Minibinder variants against a Gordonia DUF1330 protein

The target is a DUF1330 domain-containing protein from Gordonia rubripertincta, possibly just one domain of it. Its site spans helices, neighbouring strands and loops.

Target sequence: MSIYFIAIIHSVHNAEMQAEYGRLAIPHLATTEAEQLAAALAKTGEAGRIYELNPSLVDYGIQPLEMLEGDVAEGMSLIKFPNRKAFEDWYYSDEYKEALAVRLQGSNVQAFVVEGTD

The binder is a 65-residue, three-helix miniprotein.

Starting sequence: SENLKKIIEESLEQMDKMPGISPKARKFAVAQFMSQLMYVKDEELREEIKKKLEEFLEEIKKIEQ

In silico complex, binder last:
Amino acid sequence: MSIYFIAIIHSVHNAEMQAEYGRLAIPHLATTEAEQLAAALAKTGEAGRIYELNPSLVDYGIQPLEMLEGDVAEGMSLIKFPNRKAFEDWYYSDEYKEALAVRLQGSNVQAFVVEGTD
Amino acid sequence: SENLKKIIEESLEQMDKMPGISPKARKFAVAQFMSQLMYVKDEELREEIKKKLEEFLEEIKKIEQ
């Protein structure tokens, strides 16, 4: 059964900590069986400005977030793991614990997982 | 601010050394760092980082050909 990890980014208040999280987490995630299925940033405010400055962002996997209802989110990420063991090996690893501690200092994120129906 | 540039450059250089990293994953990393530019208020620093990220993207595109 696939496991889908979903993160909702509500705000980033320390860009250096968010970048340091990326330095730690992105190469680490790339060593796993994970697949980044989607990532998005809001089309308005500061995030909307980045799409004006970098119109090719969508070609590299970051799509404009289309809010339909509810509180506004600044971004999201959807990551697929092939099974629960693969997800748990990543999420509970010492490497991710270090990255998570950094991320918690730089952003407000809601993260959760769900089992797929495959 | 200067730290942000250093963090981004070190991360991308590290990924260049990883033989199992796909071009798609590398482009996504660049895009993620490009998204951080919205928090850089210093216009000169922002443009400098953007230029570096664009250079990295061009290298990845050449590899895909």
């Amino acid at each position: 059964m696939s496991i889908y990890f979903i993160a909702i980014i509500h705000s980033v208040h320390n860009a250096e900590m968010q970048a340091e999280y990326g330095r730690l987490a992105i190469p680490h995630l790339a060593t796993t069986e994970a697949e980044q299925l989607a990532a998005a940033l809001a089309k308005t405010g500061e995030a909307g400005r980045i799409y004006e400055l970098n119109p090719s962002l969508v070609d590299y996997g970051i799509q404009p977030l289309e809010m339909l209802e509810g509180d506004v989110a600044e971004g999201m990420s959807l990551i697929k793991f092939p099974n629960r063991k693969a997800f748990e090996d990543w999420y509970y690893s010492d490497e991710y614990k270090e990255a998570l501690a950094v991320r918690l200092q730089g952003s407000n994120v809601q993260a959760f997982v769900v089992e797929g129906t495959d | 601010s200067e730290n942000l540039k250093k963090i981004i450059e070190e991360s991308l250089e590290q990924m260049d050394k990883m033989p199992g990293i796909s071009p798609k994953a590398r482009k996504f990393a660049v895009a993620q760092f490009m998204s951080q530019l919205m928090y850089v208020k210093d216009e000169e620093l922002r443009e400098e980082i953007k230029k570096k990220l664009e250079e990295f993207l061009e290298e990845i595109k050449k590899i895909e050909q």

All structures are predicted, and each effect comes from comparing modelled interfaces rather than from measurement. Every variant is made from the parent sequence, the best design so far, and replaces it only by outperforming it. Swaps always refer to the binder.

1. Put simply, L4I, F28Y, R46A and E54A together are predicted to make this binder stick far less tightly. In the parent, Leu4 rests on target Ala15 and Glu16, Phe28 meets target Gln36, Ala39 and Gly61, Arg46 sits near target Arg49, and Glu54 has no lasting partner. The variant cannot be placed reliably, so no single swap can be blamed.

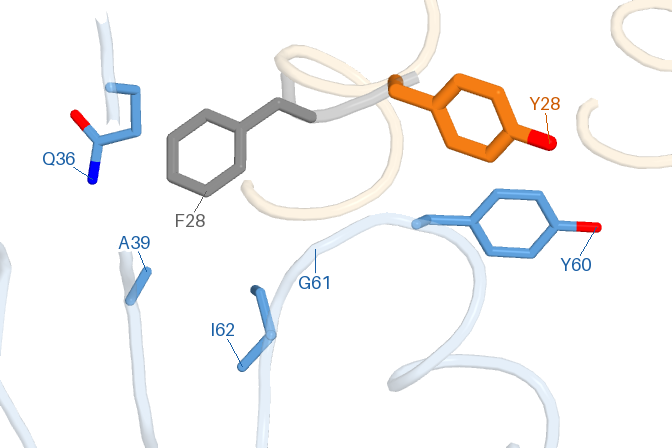
F28Y overlaid on the parent pose near target Gln36, Ala39 and Tyr60, with the old side chain gray, the new one orange and target residues blue. Throughout, dashed lines are the polar contacts of just the one model drawn; the discussion ignores those that don't recur across predictions.

2. The E54D variant is built from the parent sequence, and its predicted binding is neither stronger nor weaker. Neither acid at this helix 3 position holds a steady target contact, which may explain the indifference. Binder Lys50 loses its hydrogen bond to the backbone of target Leu53 without evident cost.

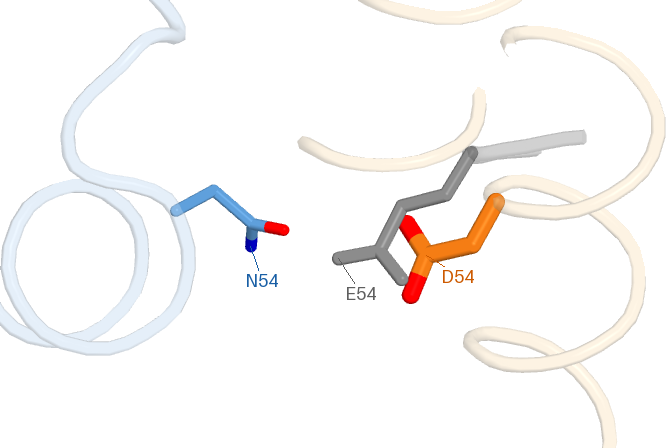
E54D near target Asn54.

3. Per the model, combining I7K, S11A, I21A and A31F probably impairs recognition of the target. Originally, binder Ile7 and Ser11 lean on the target helix carrying Arg23, Ile21 touches target Ala30, and Ala31 fits against target Tyr60 and Ile62. A lysine near Arg23 or a bulky ring at 31 could be unwelcome, but the variant's pose is too uncertain to tell.

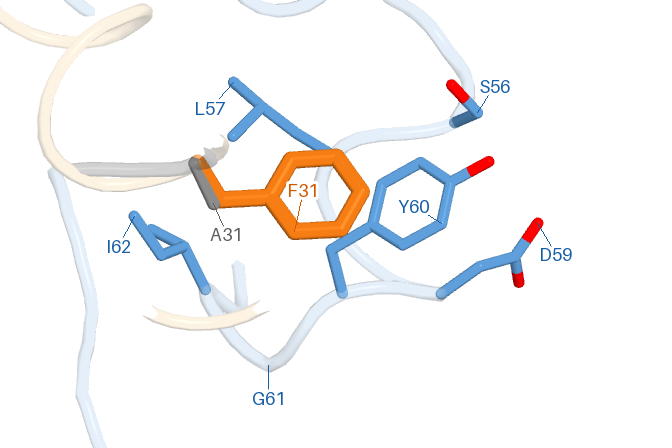
A31F overlaid on the parent pose near target Leu57, Tyr60 and Ile62.

4. With R46M, the binder is expected to stick about as before. The swap in helix 3 removes a positive charge near target Arg49 and adds a nonpolar contact with target Leu53. Both look helpful chemically, so the contacts do not explain the flat result.

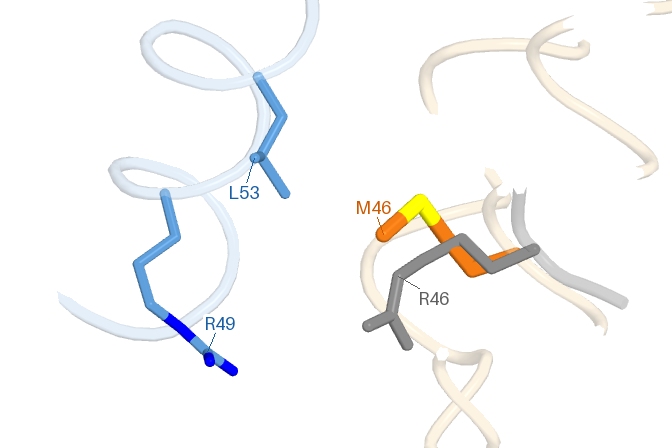
R46M beside target Arg49 and Leu53.

5. Built from the parent sequence, the M38Y variant is neither the stronger nor the weaker binder in the prediction. Met38, in the loop after helix 2, touches target Glu46, Ala47 and Ile50. Tyrosine trades Ala47 for Arg49 and keeps the rest, suggesting that either large side chain can cover this patch.

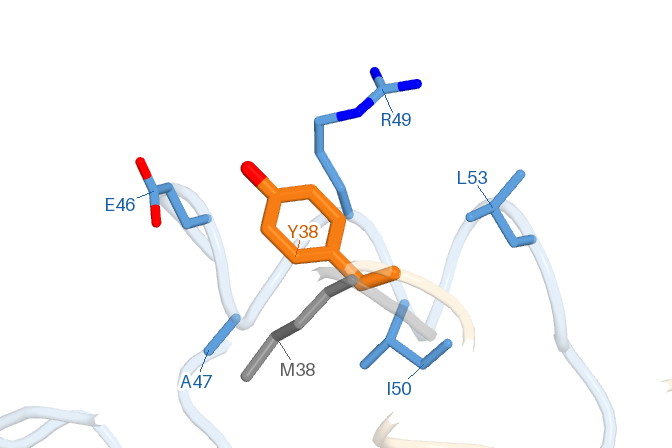
M38Y beside target Glu46, Arg49 and Ile50.

6. Per the model, K50T probably leaves recognition intact. Lys50 in helix 3 hydrogen-bonds to the backbone of target Leu53 and lies against target Asn54, whereas the shorter threonine only grazes Asn54. Binder Gln36 gains a hydrogen bond to the backbone of target Gln18. As in variant 2, the lysine's bond seems dispensable.

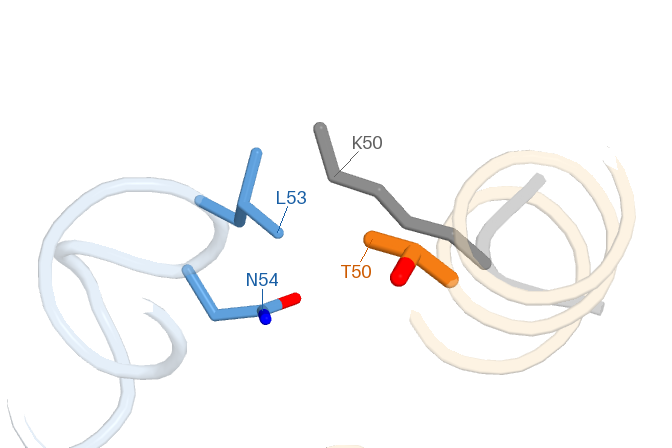
K50T near target Leu53 and Asn54.

7. In short, I21L, F28L, F33Y and Y39F are predicted to loosen binding greatly. The set alters all of the binder's aromatic contacts: Phe28 near target Gln36, Phe33 on target Ala19, and Tyr39, which touches target Val12 and Ala15 and hydrogen-bonds to target Glu74. No dependable pose emerges to show which change matters.

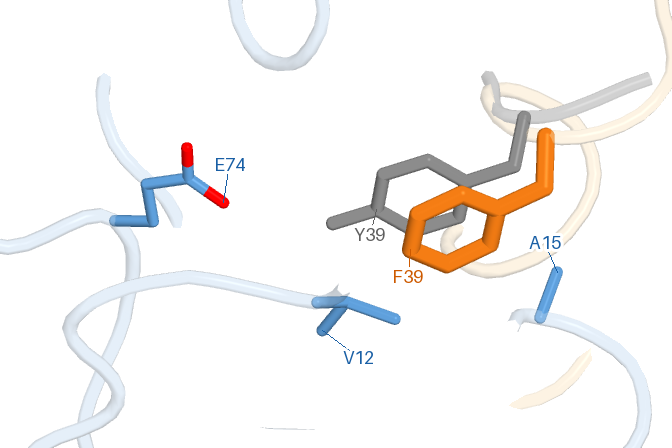
Y39F overlaid on the parent pose near target Val12, Ala15 and Glu74.

8. The variant carrying S1T, I7Y, S35K and Y39L is computed to be much the weaker binder. In the parent, the Ser1 backbone hydrogen-bonds to target Glu16, Ile7 lies along target Ala19, Glu20 and Arg23, and Ser35 touches target Leu41. A ring at 7, a charge beside Leu41 or loss of the ring at 39 could each hurt, but the new contacts are unresolved.

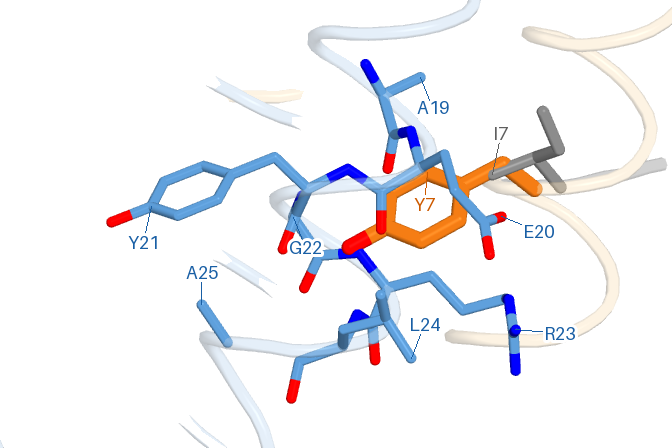
I7Y overlaid on the parent pose near target Ala19, Glu20 and Arg23.

9. According to the model, K61H probably leaves recognition unchanged. Lys61, late in helix 3, hydrogen-bonds to target Tyr60, while histidine only brushes that ring. The bond appears to contribute little, perhaps because water competes for it.

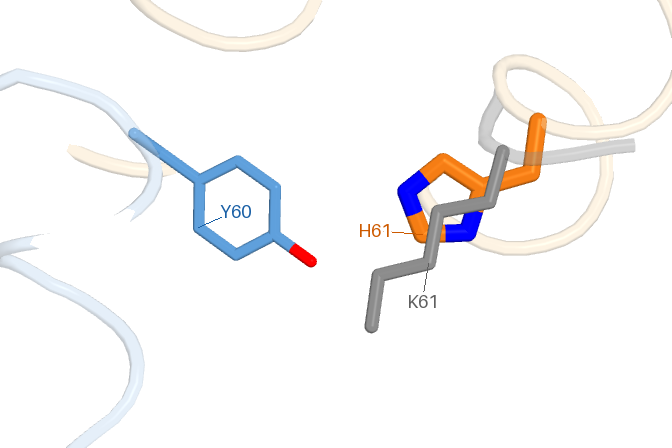
K61H near target Tyr60.

10. Taken together, I21L, R26Q, A31S and Y39F leave predicted binding about where it was. Leu21 keeps target Ala30 and adds Thr31, while position 26 stays out of contact. Ser31 remains against target Tyr60 and hydrogen-bonds to target Gln36. Phe39, lacking a hydroxyl, gives up the bond to target Glu74 and meets target Ile9, Val12 and Gln18. Gains and losses may cancel, and I21L and Y39F, both in variant 7, are evidently tolerable here.

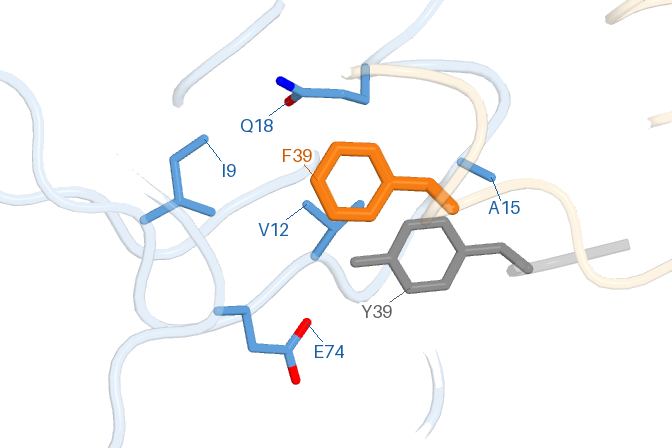
Y39F among target Ile9, Val12, Gln18 and Glu74.

11. The L4E, F33I, R46F and K61F variant comes out as the weaker binder in the prediction. L4E puts an acid where leucine touched target Glu16, inviting repulsion, and F33I removes the ring from target Ala19. The other swaps replace positive charges near target Arg49 and Tyr60 with rings. With no trustworthy pose, the cause stays open.

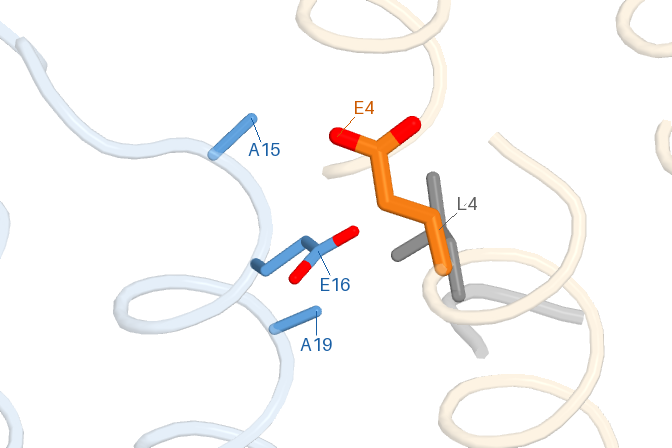
L4E near target Ala15, Glu16 and Ala19.

12. Per the model, I7A, S11F, A31G and M34L probably preserve recognition. In helix 1, Ala7 retains only target Arg23, while Phe11 spreads over target Arg23, Ile26 and Pro27. In helix 2, Gly31 makes only glancing contacts, but Leu34 keeps target Asn54 and adds Leu57. Binder Glu43 gains a salt bridge to target Arg49, while binder Met15 and Gln32 leave target Ile26. The larger side chains may compensate for the smaller ones.

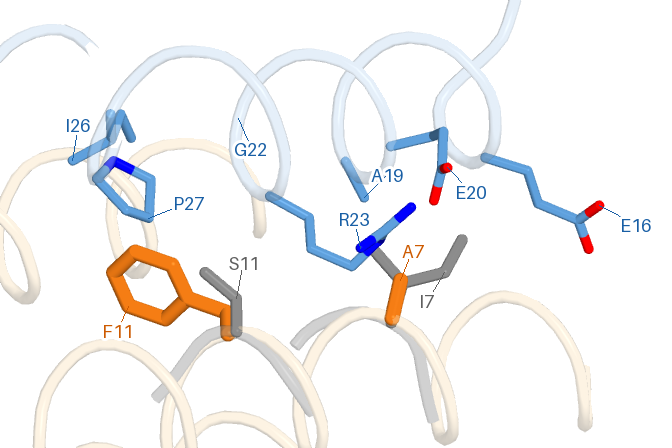
S11F and I7A along target Ala19, Arg23, Ile26 and Pro27.

13. Put simply, I7Y alone is predicted to make the binder stick far less tightly. Ile7 fits against target Ala19, Glu20 and Arg23, and with tyrosine the model finds no convincing arrangement. Since alanine is tolerated in variant 12, excess bulk between the helices is a plausible cause. This swap could also account for variant 8.

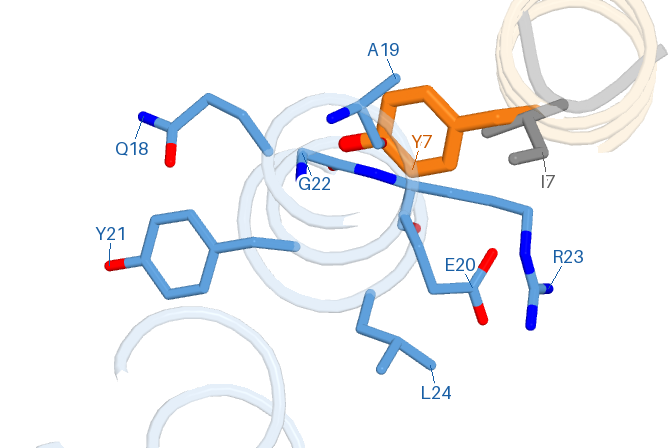
I7Y overlaid on the parent pose near target Ala19, Gly22 and Arg23.

14. Built with M18F, K27N, F28L and F33Y, this variant is expected to bind more weakly than its parent. Met18 originally touches target Pro27 and Lys27 leans on target Tyr60, but the new contacts cannot be assigned. F28L and F33Y also appear in variant 7, which casts suspicion on the pair without isolating either.

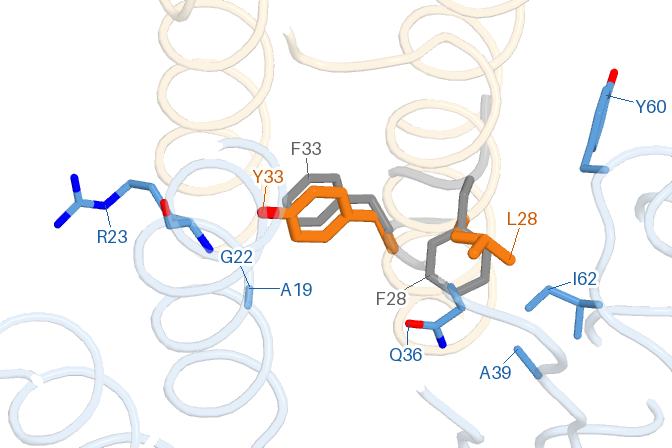
F28L and F33Y near target Ala19, Gln36 and Ala39.

15. Per the model, F28M probably leaves recognition intact. Methionine at this helix 2 position keeps the contact with target Gln36 but drops those with Ala39 and Gly61. An aromatic ring therefore seems unnecessary here. The starting design is still the parent sequence.

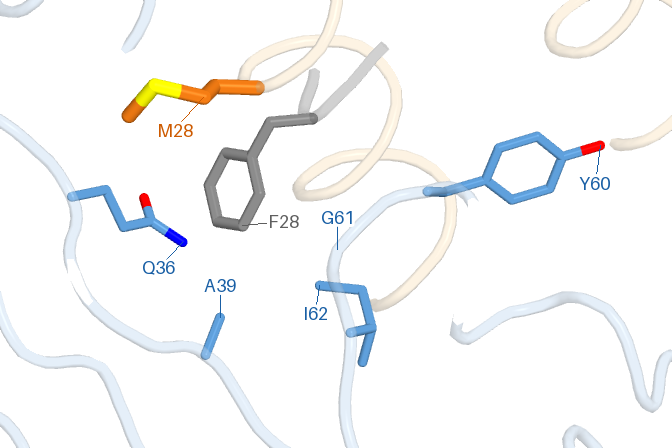
F28M near target Gln36, Ala39 and Gly61.

16. Together, F28M, A31S, F33Y and E54D are predicted to make the binder stick far more tightly, and the variant becomes the parent sequence. The pose shifts. Met28 now meets target Leu29, Ala34 and Gln36, and Ser31 hydrogen-bonds to target Gln36 and the Tyr60 backbone. The ring at 33 moves from target Ala19 to Ile26, and the previously idle position 54 hydrogen-bonds to target Tyr60. Salt bridges form from binder Glu10 to target Arg23 and from binder Lys24 to target Glu35, while binder Met15 leaves target Ile26 and Pro27, and Ser35 leaves target Leu41.

F28M and E54D are each neutral alone, A31S appears in a neutral set, and F33Y in two unfavorable ones. The gain may therefore come from a combination that suits the shifted pose, and no single swap earns the credit.

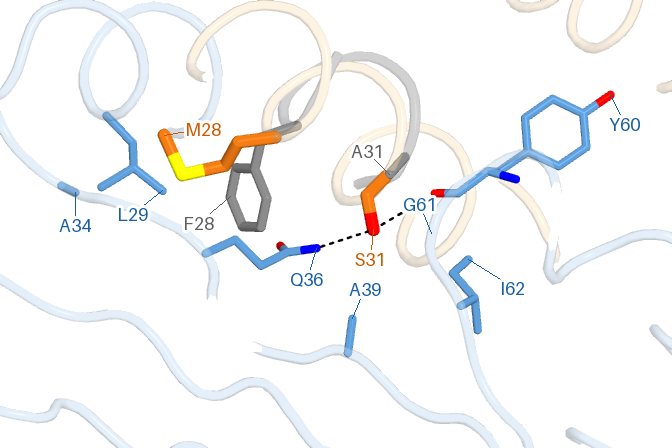
F28M and A31S near target Leu29, Ala34, Gln36 and Tyr60, with the earlier binder overlaid on the variant's pose.

17. The S35M variant is built from the new parent sequence and is predicted to be the stronger binder, so it is carried forward. Ser35 in helix 2 only skims target Ile62, whereas methionine reaches both Leu41 and Ile62. A longer, nonpolar side chain probably fills space that serine leaves open. Binder Gln36 also gains contact with target Ile26, and binder Tyr39 with target Ala15.

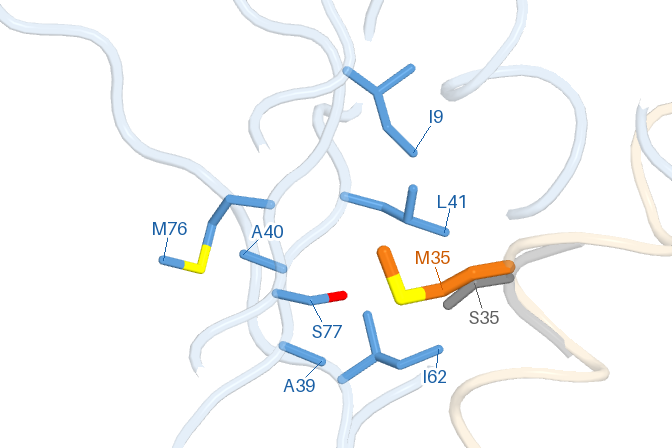
S35M among target Ala39, Leu41, Ile62 and Met76.

The best design overall is variant 17, carrying F28M, A31S, F33Y, S35M and E54D. Its interface is modelled with confidence, and its predicted binding is far better than that of the starting design.

Final sequence: SENLKKIIEESLEQMDKMPGISPKARKMAVSQYMMQLMYVKDEELREEIKKKLDEFLEEIKKIEQ

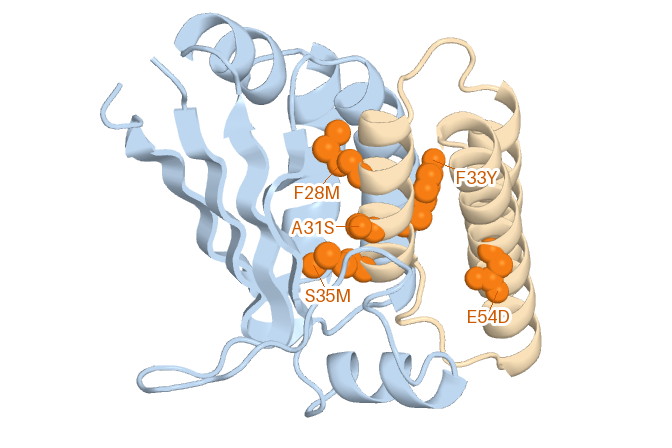
The final complex, with the target pale blue, the binder pale orange and side chains that differ from the start as orange spheres.

The predictions favor a binder whose helix 2 carries the core of the interface. The clearest single preference is a long nonpolar side chain, methionine, at 35 against target Leu41 and Ile62. Around it, they favor a set adopted together: Met28 by target Leu29 and Ala34, a small hydrogen-bonding Ser31 between target Gln36 and Tyr60, aromatic Tyr33 on target Ile26, and Asp54 bonded to target Tyr60. Binder Val30, Met34, Leu53 and Leu57 give that same tyrosine nonpolar cover. Helix 1 contributes Ile7 against the target helix bearing Ala19, while binder Glu10 and Lys24 complement target Arg23 and Glu35.

Positions 38, 46, 50 and 61 accept the single swaps tried, at least in the starting pose. The clearest thing to avoid is tyrosine at 7, and probably similar bulk there. Glutamate at 4, lysine at 7 or 35, phenylalanine at 31 and leucine at 28 are only suspects, since each appears solely within combinations predicted to weaken binding.